Mutations in a nanobody modelled against fumarate reductase

The nanobody covered a surface of fumarate reductase formed mostly by strands, with adjoining loops. This surface was rich in arginine and histidine, interspersed with acidic and hydrophobic side chains. All structures and binding effects described here were computed, and none was measured.

Target sequence, possibly a single domain of the protein: MLRTTSEFTSERSPCGKVSDGRRHREDDDEGLVIDDLTFACGCRRTRHAFHDGSVRNRTIRHDGKVLTDEHSGDHEA

Starting nanobody, a VHH of 118 residues: QVKLEESGGGLVQAGGSLRLSCAASGSTSSINEMGWFRQAPGKEREFVADILLGDDSTYYADSVKGRFTIYRDNYKNTVYLQMNSLKPEDTAVYYCNAYVLRLMTQYWGQGTQVTVSS

In silico complex, binder last:
Amino acid sequence: MLRTTSEFTSERSPCGKVSDGRRHREDDDEGLVIDDLTFACGCRRTRHAFHDGSVRNRTIRHDGKVLTDEHSGDHEA
Amino acid sequence: QVKLEESGGGLVQAGGSLRLSCAASGSTSSINEMGWFRQAPGKEREFVADILLGDDSTYYADSVKGRFTIYRDNYKNTVYLQMNSLKPEDTAVYYCNAYVLRLMTQYWGQGTQVTVSS
């Protein structure tokens, strides 16, 4: 699994503040992709793309409250 | 499952120092990030500091920059918060936090009280 880290500036965080932060990406050959934004304010946005084509997105406020948690599939049953 | 145990809280005079510890147990190899939040009476929980266990990058709330230092030992399972130049407004219950990216899951400790007297 390859993991990379990069920085971003001046993005709106889940709590509404404009914040700098870090992006972590993990990718494996079996279709799991993790794309995680960690905001300097402590908020987080995480996206999982699964090998079955489904996607989960979750945002978490800096106090730990889950603000959104969405899971959808793109594959046909 | 991840279990977090905080220690090191107590009563200290303004200007003093204190070191908090957070020991993780259980499925600890999957933890990506550990950190500290705090909650003062009548206020919402707020971010204090965290450390990314992959590269030891650290992040601090503005209110603690230059006074607090987060670090870990040679094992990924214990994280410390060195708190210097403490002020009465740092009085709070301090909670350890761990995040597992693959599960999109946070784990919290029970908290340790820090009281800074003037």

Residues are numbered sequentially along each chain, not by an antibody scheme. Each step mutated the current lead, the best design up to that point, and was compared with it.

Step 1 combined L52P in CDR2 with Y99I in CDR3, and the modelled interface deteriorated. The binder's Tyr99 had rested against target Arg44 and hydrogen bonded to Thr46, while its Leu52 had only grazed target His24. The variant could not be placed reliably. Losing the aromatic ring or constraining the backbone with proline could each have been responsible.

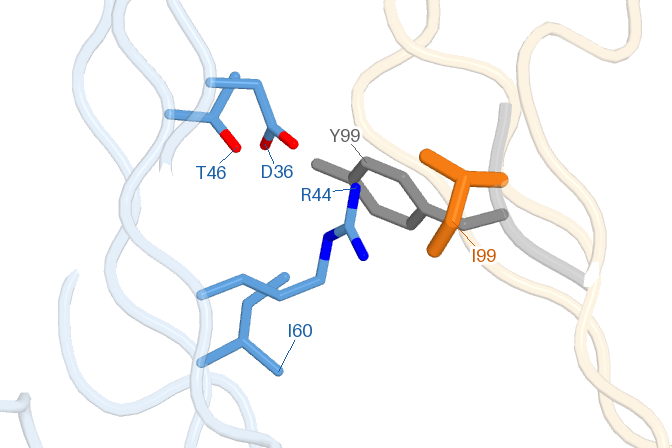
Y99I beside target Asp36, Arg44, Thr46 and Ile60, with the old side chain in gray, the new one in orange and target residues in blue. Dashes in these pictures mark polar contacts in a single prediction; the text follows the consensus of the predictions, so the two can differ.

In step 2, R102E, L103E and M104W in CDR3 had a negative predicted effect. The binder's Arg102 had formed a salt bridge with target Glu26, and its Leu103 had brushed Arg58. Its Met104 had lain against target Thr46, Arg47, His48, Arg56 and Arg58, with a backbone hydrogen bond to Arg58. No dependable binding mode emerged, plausibly because of the charge reversal at 102 or the bulk of tryptophan at 104.

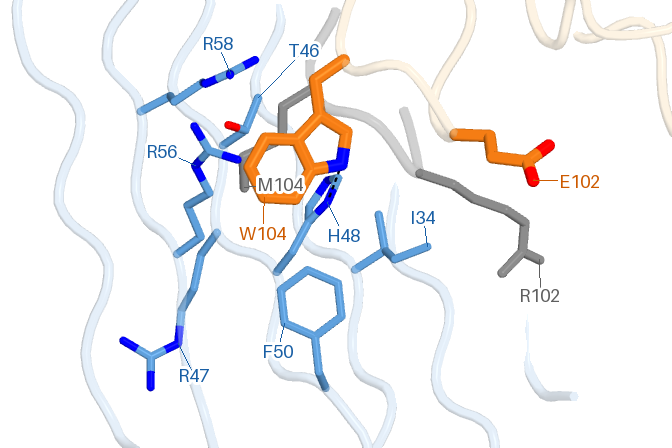
M104W and R102E with target Ile34, Thr46, Arg47, His48, Arg56 and Arg58.

Step 3 paired N32Y in CDR1 with T105R in CDR3 and left the modelled interface essentially unchanged. Binder position 32 exchanged a marginal contact with target Glu26 for packing against His24, while position 105 lost its slight contact with target Arg58. The binder's Tyr59 gained a hydrogen bond to the backbone of target Gly21. These additions brought no net benefit, and the starting design remained the current lead.

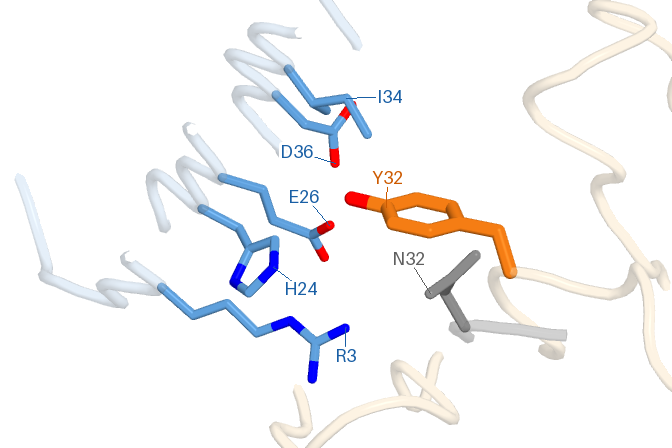
N32Y near target Arg3, His24, Glu26, Ile34 and Asp36.

With Y99W and R102L in step 4, the modelled interface deteriorated. The mutations enlarged the binder's ring next to target Arg44 and Thr46 and removed the charge that had paired with target Glu26. The position of the nanobody became uncertain, so the two contributions could not be separated.

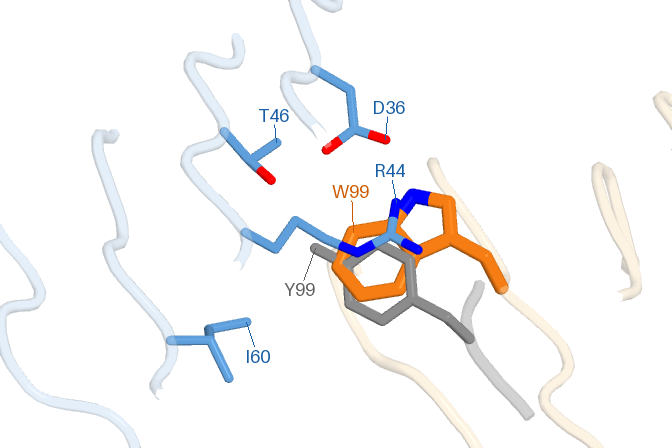
Y99W among target Asp36, Arg44, Thr46 and Ile60.

The predicted effect of L52Q and M104I in step 5 was negative. No reliable complex was obtained. The binder's Leu52 had been peripheral, near target His24, whereas Met104 had fitted along the target from Thr46 to His48 and from Arg56 to Arg58. Branched isoleucine may have followed that surface less well than flexible methionine, although it was not tested alone.

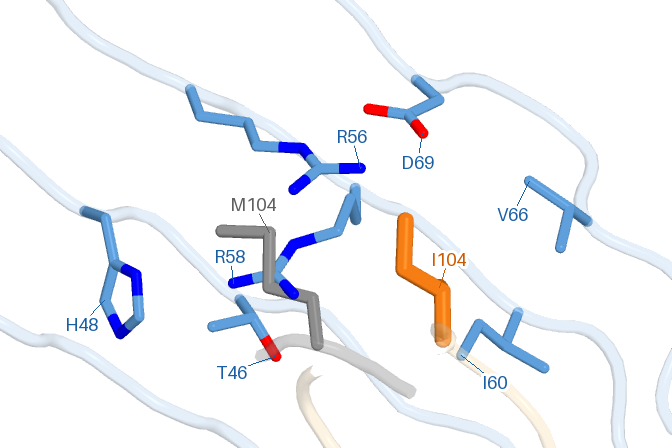
M104I with target Thr46, His48, Arg56, Arg58 and Ile60.

Step 6 introduced D50S and G54S in CDR2, and the modelled interface improved. The binder's Asp50 had grazed target Thr38, and Ser50 instead grazed Arg22. Neither glycine nor serine at binder position 54 held a persistent contact, so direct contacts did not explain the gain. Both mutations entered the current lead.

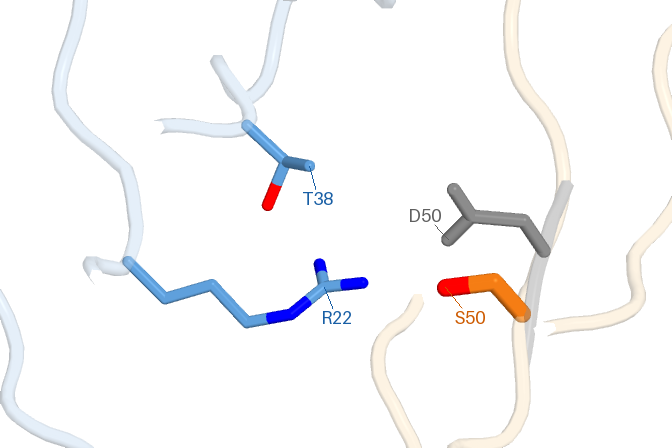
D50S beside target Arg22 and Thr38.

In step 7, E33I in CDR1 together with Y99F had a strongly negative predicted effect. In the current lead, the binder's Glu33 had formed salt bridges with target Arg22 and Arg44, and its Tyr99 had hydrogen bonded to target Thr46. The replacements could supply neither interaction, and the variant had no trustworthy placement. Losing these polar groups together was a possible cause in this sequence background.

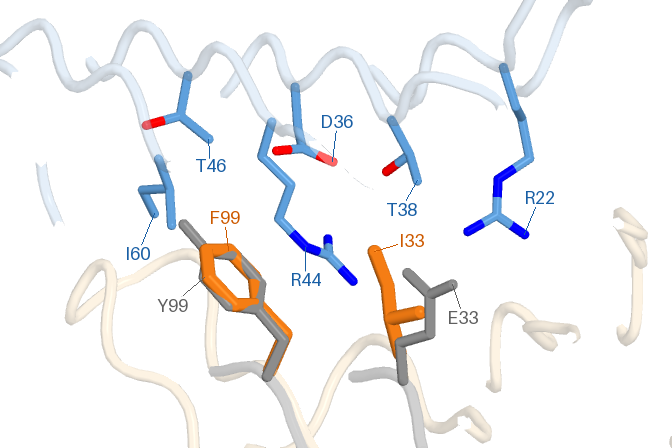
Y99F and E33I with target Arg22, Asp36, Thr38, Arg44 and Thr46.

Step 8 made L101V and T105Y, and the modelled interface deteriorated sharply. The binder's Leu101 had reached target Ile34 and Asp36. The shorter valine kept Ile34 and the backbone hydrogen bond to His48 but lost Asp36. The binder's Arg102 also lost its salt bridge, which in this lead was with target Asp28. New contacts, from binder Tyr105 to target Val66 and from binder Gln106 to target Arg44, apparently did not compensate.

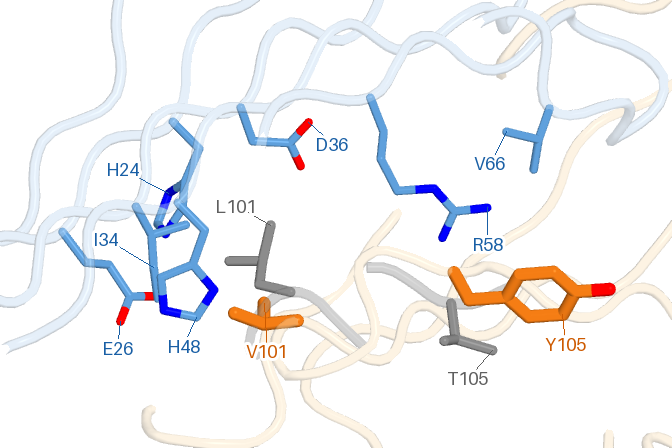
L101V and T105Y with target Ile34, Asp36, His48, Arg58 and Val66.

For S50K, Y59E and L101Q in step 9, the predicted effect was strongly negative. The mutations put a positive charge near target Arg22, removed the binder's ring that had leaned on that arginine, and made the side chain facing target Ile34 polar. Any of these could have been harmful, and without a credible model of the complex they could not be distinguished.

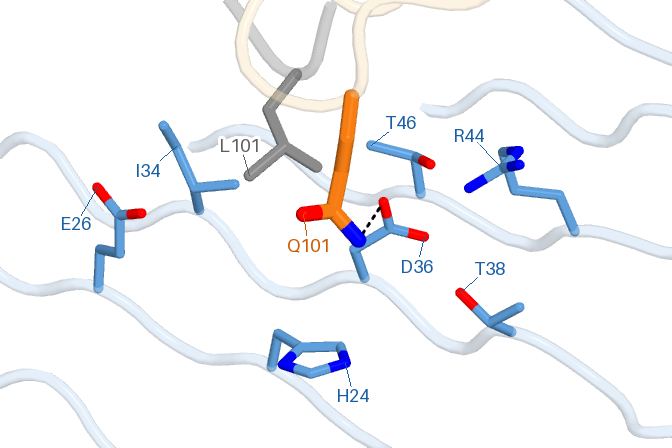
L101Q near target His24, Glu26, Ile34 and Asp36.

Step 10 made the single mutation V100S in CDR3, and the modelled interface improved. Neither valine nor serine kept a stable contact with the target. The benefit was therefore probably indirect, perhaps through the conformation of the loop carrying the binder's Tyr99 and Leu101. Ser100 was carried forward.

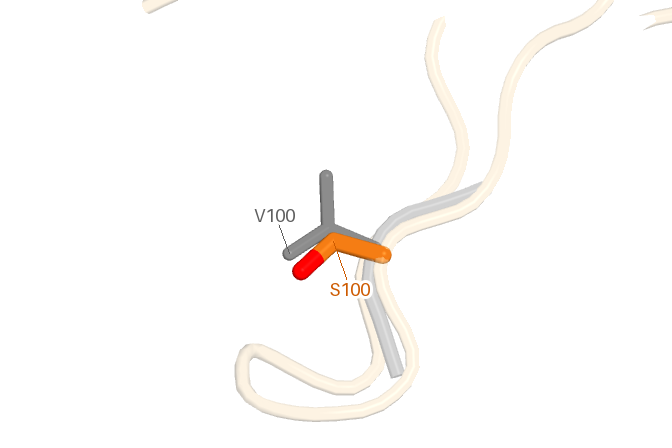
V100S, with no target residue close enough to be drawn.

Y99L and L103P followed in step 11, with a large negative predicted effect. The binder's Tyr99 had engaged target Arg44 and Thr46, while its Leu103 had only skimmed target Arg58. The variant found no well-defined position. As in step 1, an aliphatic residue at 99 arrived together with a proline, so the loss of the ring could not be blamed alone.

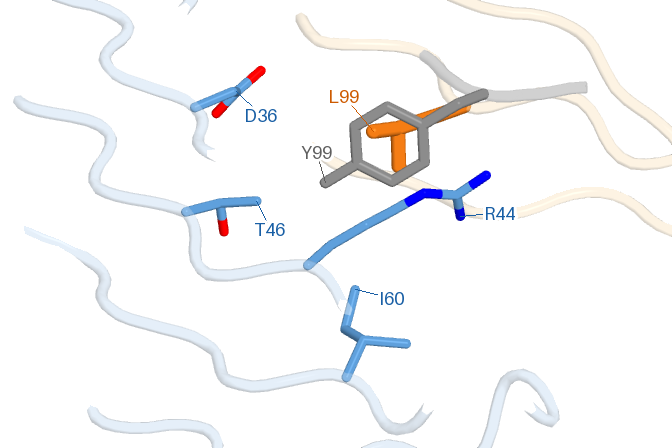
Y99L next to target Asp36, Arg44, Thr46 and Ile60.

Step 12 combined Y59E, L101F and R102Y, and the modelled interface deteriorated markedly. The binder's Glu59 made only slight contact with target Arg22, despite its opposite charge. Its Phe101 reached target His24 as well as Ile34 and Asp36 but lacked the backbone hydrogen bond to His48. Its Tyr102 lay against target His48 and gave up the Asp28 salt bridge. Binder Leu52 gained target His24, while Met104 lost target Arg47. The added packing seemed a poor exchange for the specific interactions lost.

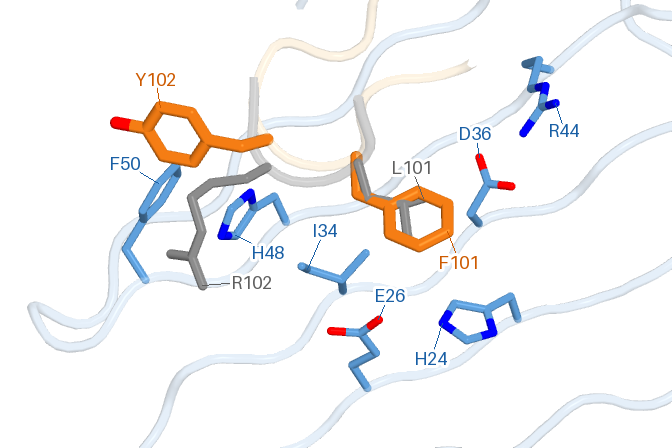
L101F and R102Y with target His24, Ile34, Asp36 and His48.

In step 13, E33V alone had a strongly negative predicted effect. The binder's salt bridges from position 33 to target Arg22 and Arg44 gave way to a faint contact with Arg44. Hydrogen bonds also disappeared from binder Glu44, Tyr99 and Leu101 to target His62, Thr46 and His48, respectively. Binder Asp55 picked up target Arg22, but binder Glu44 came close to the like-charged target Asp63. This pattern suggested a wider shift of the interface, beyond the loss of one charge.

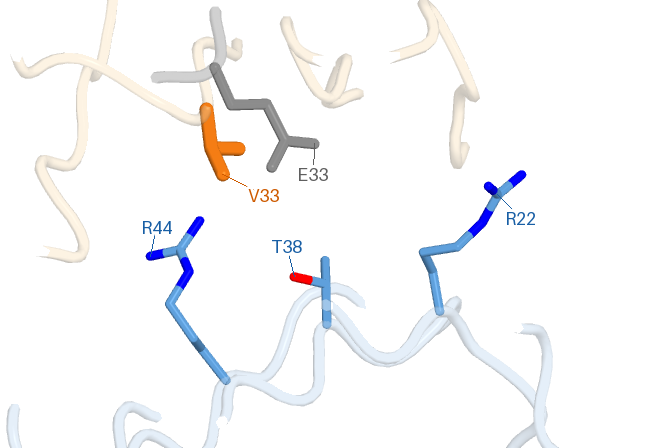
E33V beside target Arg22, Thr38 and Arg44.

With N32S and T105E in step 14, the modelled interface improved. The old binder residues had grazed target Glu26 and Arg58, respectively, and neither replacement made a lasting contact. Elsewhere, binder Leu52 settled against target His24, and binder Tyr59 against target Gly21, with a hydrogen bond to its backbone. Better seating of CDR2 may have helped, although the same hydrogen bond had appeared without benefit in step 3. Both mutations joined the current lead.

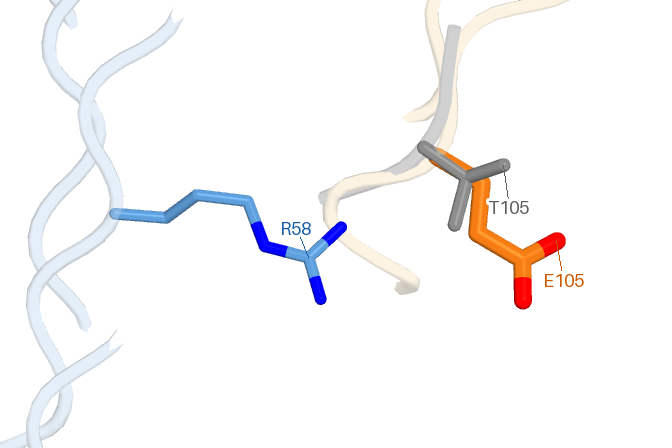
T105E near target Arg58.

The predicted effect of E33D and Y59I in step 15 was neutral. The binder's shorter Asp33 kept the salt bridge with target Arg44 but lost Arg22, and no longer crowded the acidic Asp36. Its Ile59 gave up target Glu7 and Gly21, retained Arg22 and Ala40, and added Thr38. Binder Ser50 and the backbone of Ser57 formed hydrogen bonds to target Arg22, possibly offsetting the losses. The current lead was retained.

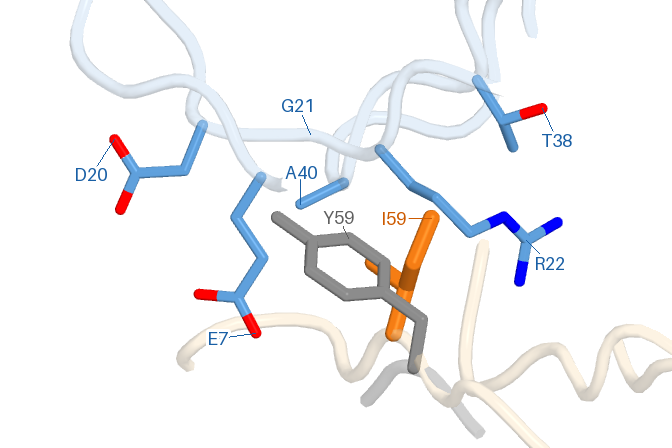
Y59I with target Glu7, Gly21, Arg22, Thr38 and Ala40.

Step 16 tested E33I alone, and the modelled interface was about the same. The binder's Ile33 made only light contact with target Arg22, Asp36 and Arg44. Both salt bridges were lost, but so was the repulsion from Asp36, and these changes may have cancelled. The contrast with valine in step 13 could have reflected either the larger side chain or the different lead. The mutation was not adopted at this step.

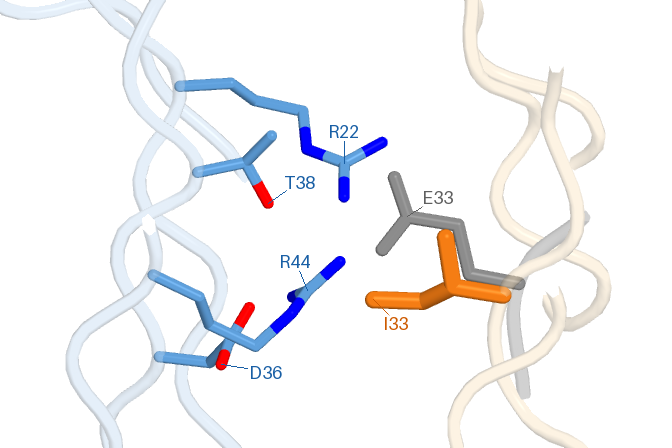
E33I among target Arg22, Asp36, Thr38 and Arg44.

R102D in step 17 caused a large deterioration of the modelled interface. The binder's Arg102 had paired with target Asp28, whereas aspartate only brushed Ile34 and His48. The contacts of binder Leu52 with target His24 and of binder Tyr59 with target Gly21 were also lost. This single mutation supported a need for a long, positively charged side chain at 102, consistent with the poorer variants containing glutamate, leucine or tyrosine there.

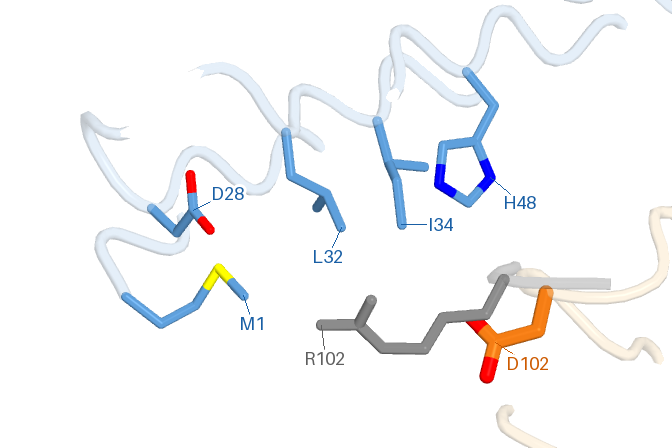
R102D with target Asp28, Leu32, Ile34 and His48.

Step 18 combined E33I, S50D and Y99F, and the predicted effect was positive. The binder's Ile33 again sat lightly against target Arg22, Asp36 and Arg44, while the restored Asp50 turned a marginal contact with Arg22 into a salt bridge. Its Phe99 lay against target Arg44 and Thr46 without the hydrogen bond. E33I and Y99F had fared poorly together in step 7, when position 50 was serine. Asp50 may have taken over the pairing with Arg22 from farther away from Asp36, although binder positions 32, 100 and 105 had also changed since then. All three mutations were carried forward.

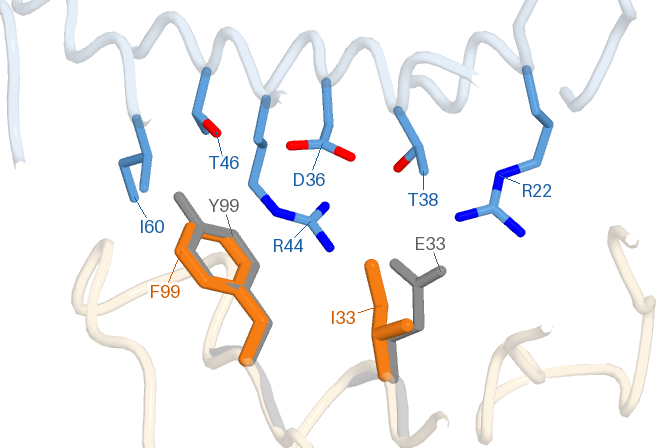
Y99F and E33I with target Arg22, Asp36, Thr38, Arg44 and Thr46.

In step 19, D50E, D55Q and Y59R made the modelled interface deteriorate substantially. The binder's Glu50 formed salt bridges with target Arg22 and Arg44, and its Gln55 grazed target Arg3 and His24 as well as Thr5. Its Arg59 hydrogen bonded to target Thr38 and the backbone of Phe39, but sat close to the like-charged Arg22 and lost the tyrosine's contacts with Glu7, Gly21 and Ala40. Binder Phe37, Phe47 and Ser54 lost target Gly42, Ala40 and Arg3, respectively. Repulsion and lost packing probably outweighed the new polar contacts.

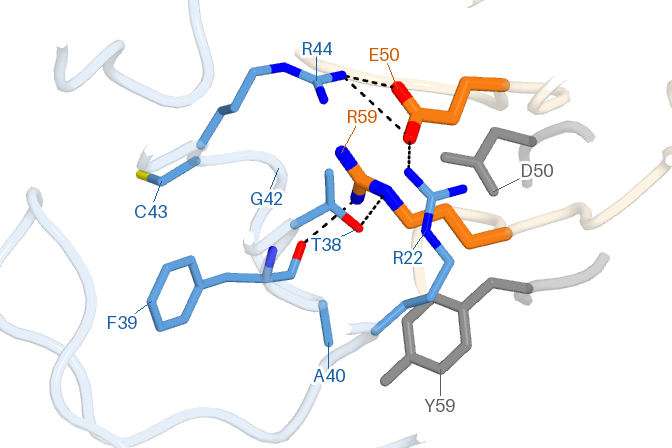
Y59R and D50E with target Arg22, Thr38, Phe39, Ala40 and Arg44.

The best design was therefore that of step 18, which carried N32S, E33I, G54S, Y99F, V100S and T105E, with position 50 back at its original aspartate. Its interface was predicted with confidence and was greatly improved over that of the start.

Final sequence: QVKLEESGGGLVQAGGSLRLSCAASGSTSSISIMGWFRQAPGKEREFVADILLSDDSTYYADSVKGRFTIYRDNYKNTVYLQMNSLKPEDTAVYYCNAFSLRLMEQYWGQGTQVTVSS

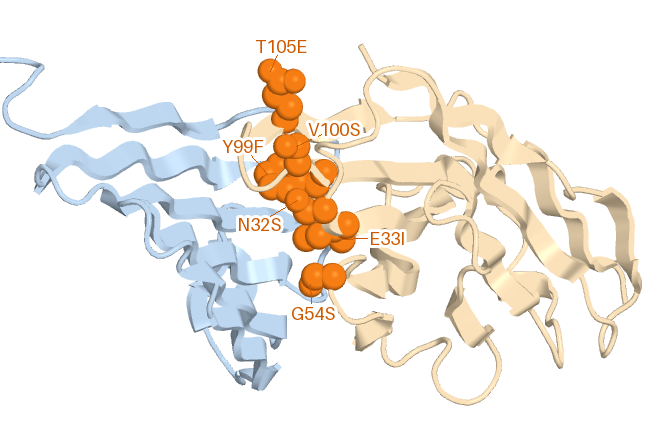
The whole final complex, with the target in pale blue, the binder in pale orange and side chains that differ from the start as orange spheres.

Overall, the predictions favored a binder whose CDR3 carried much of the interface. They favored phenylalanine or tyrosine at 99 against target Arg44 and Thr46, leucine at 101 against Ile34 and Asp36, arginine at 102 for Asp28 or Glu26, and methionine at 104 between the Thr46 and Arg58 strands. Backbone hydrogen bonds from binder positions 101 and 104 to target His48 and Arg58 supported this arrangement. Binder Gln106 and the framework residues Phe37, Glu44, Phe47 and Trp108 covered the region around target Gly42 and Ile60 to Gly64, but were never varied.

Around target Arg22, the predictions favored an acidic partner at binder position 33 or 50, best realized as Asp50 with Ile33, together with an uncharged packing residue such as tyrosine at 59. Serine suited binder position 100, apparently indirectly. The designs to avoid were those that reversed the charge at 102, placed valine at 33 or added positive charge near target Arg22. Replacing Leu101 or Met104, introducing proline, or putting an aliphatic residue or tryptophan at 99 also accompanied poorer predictions, though only in combination with other mutations.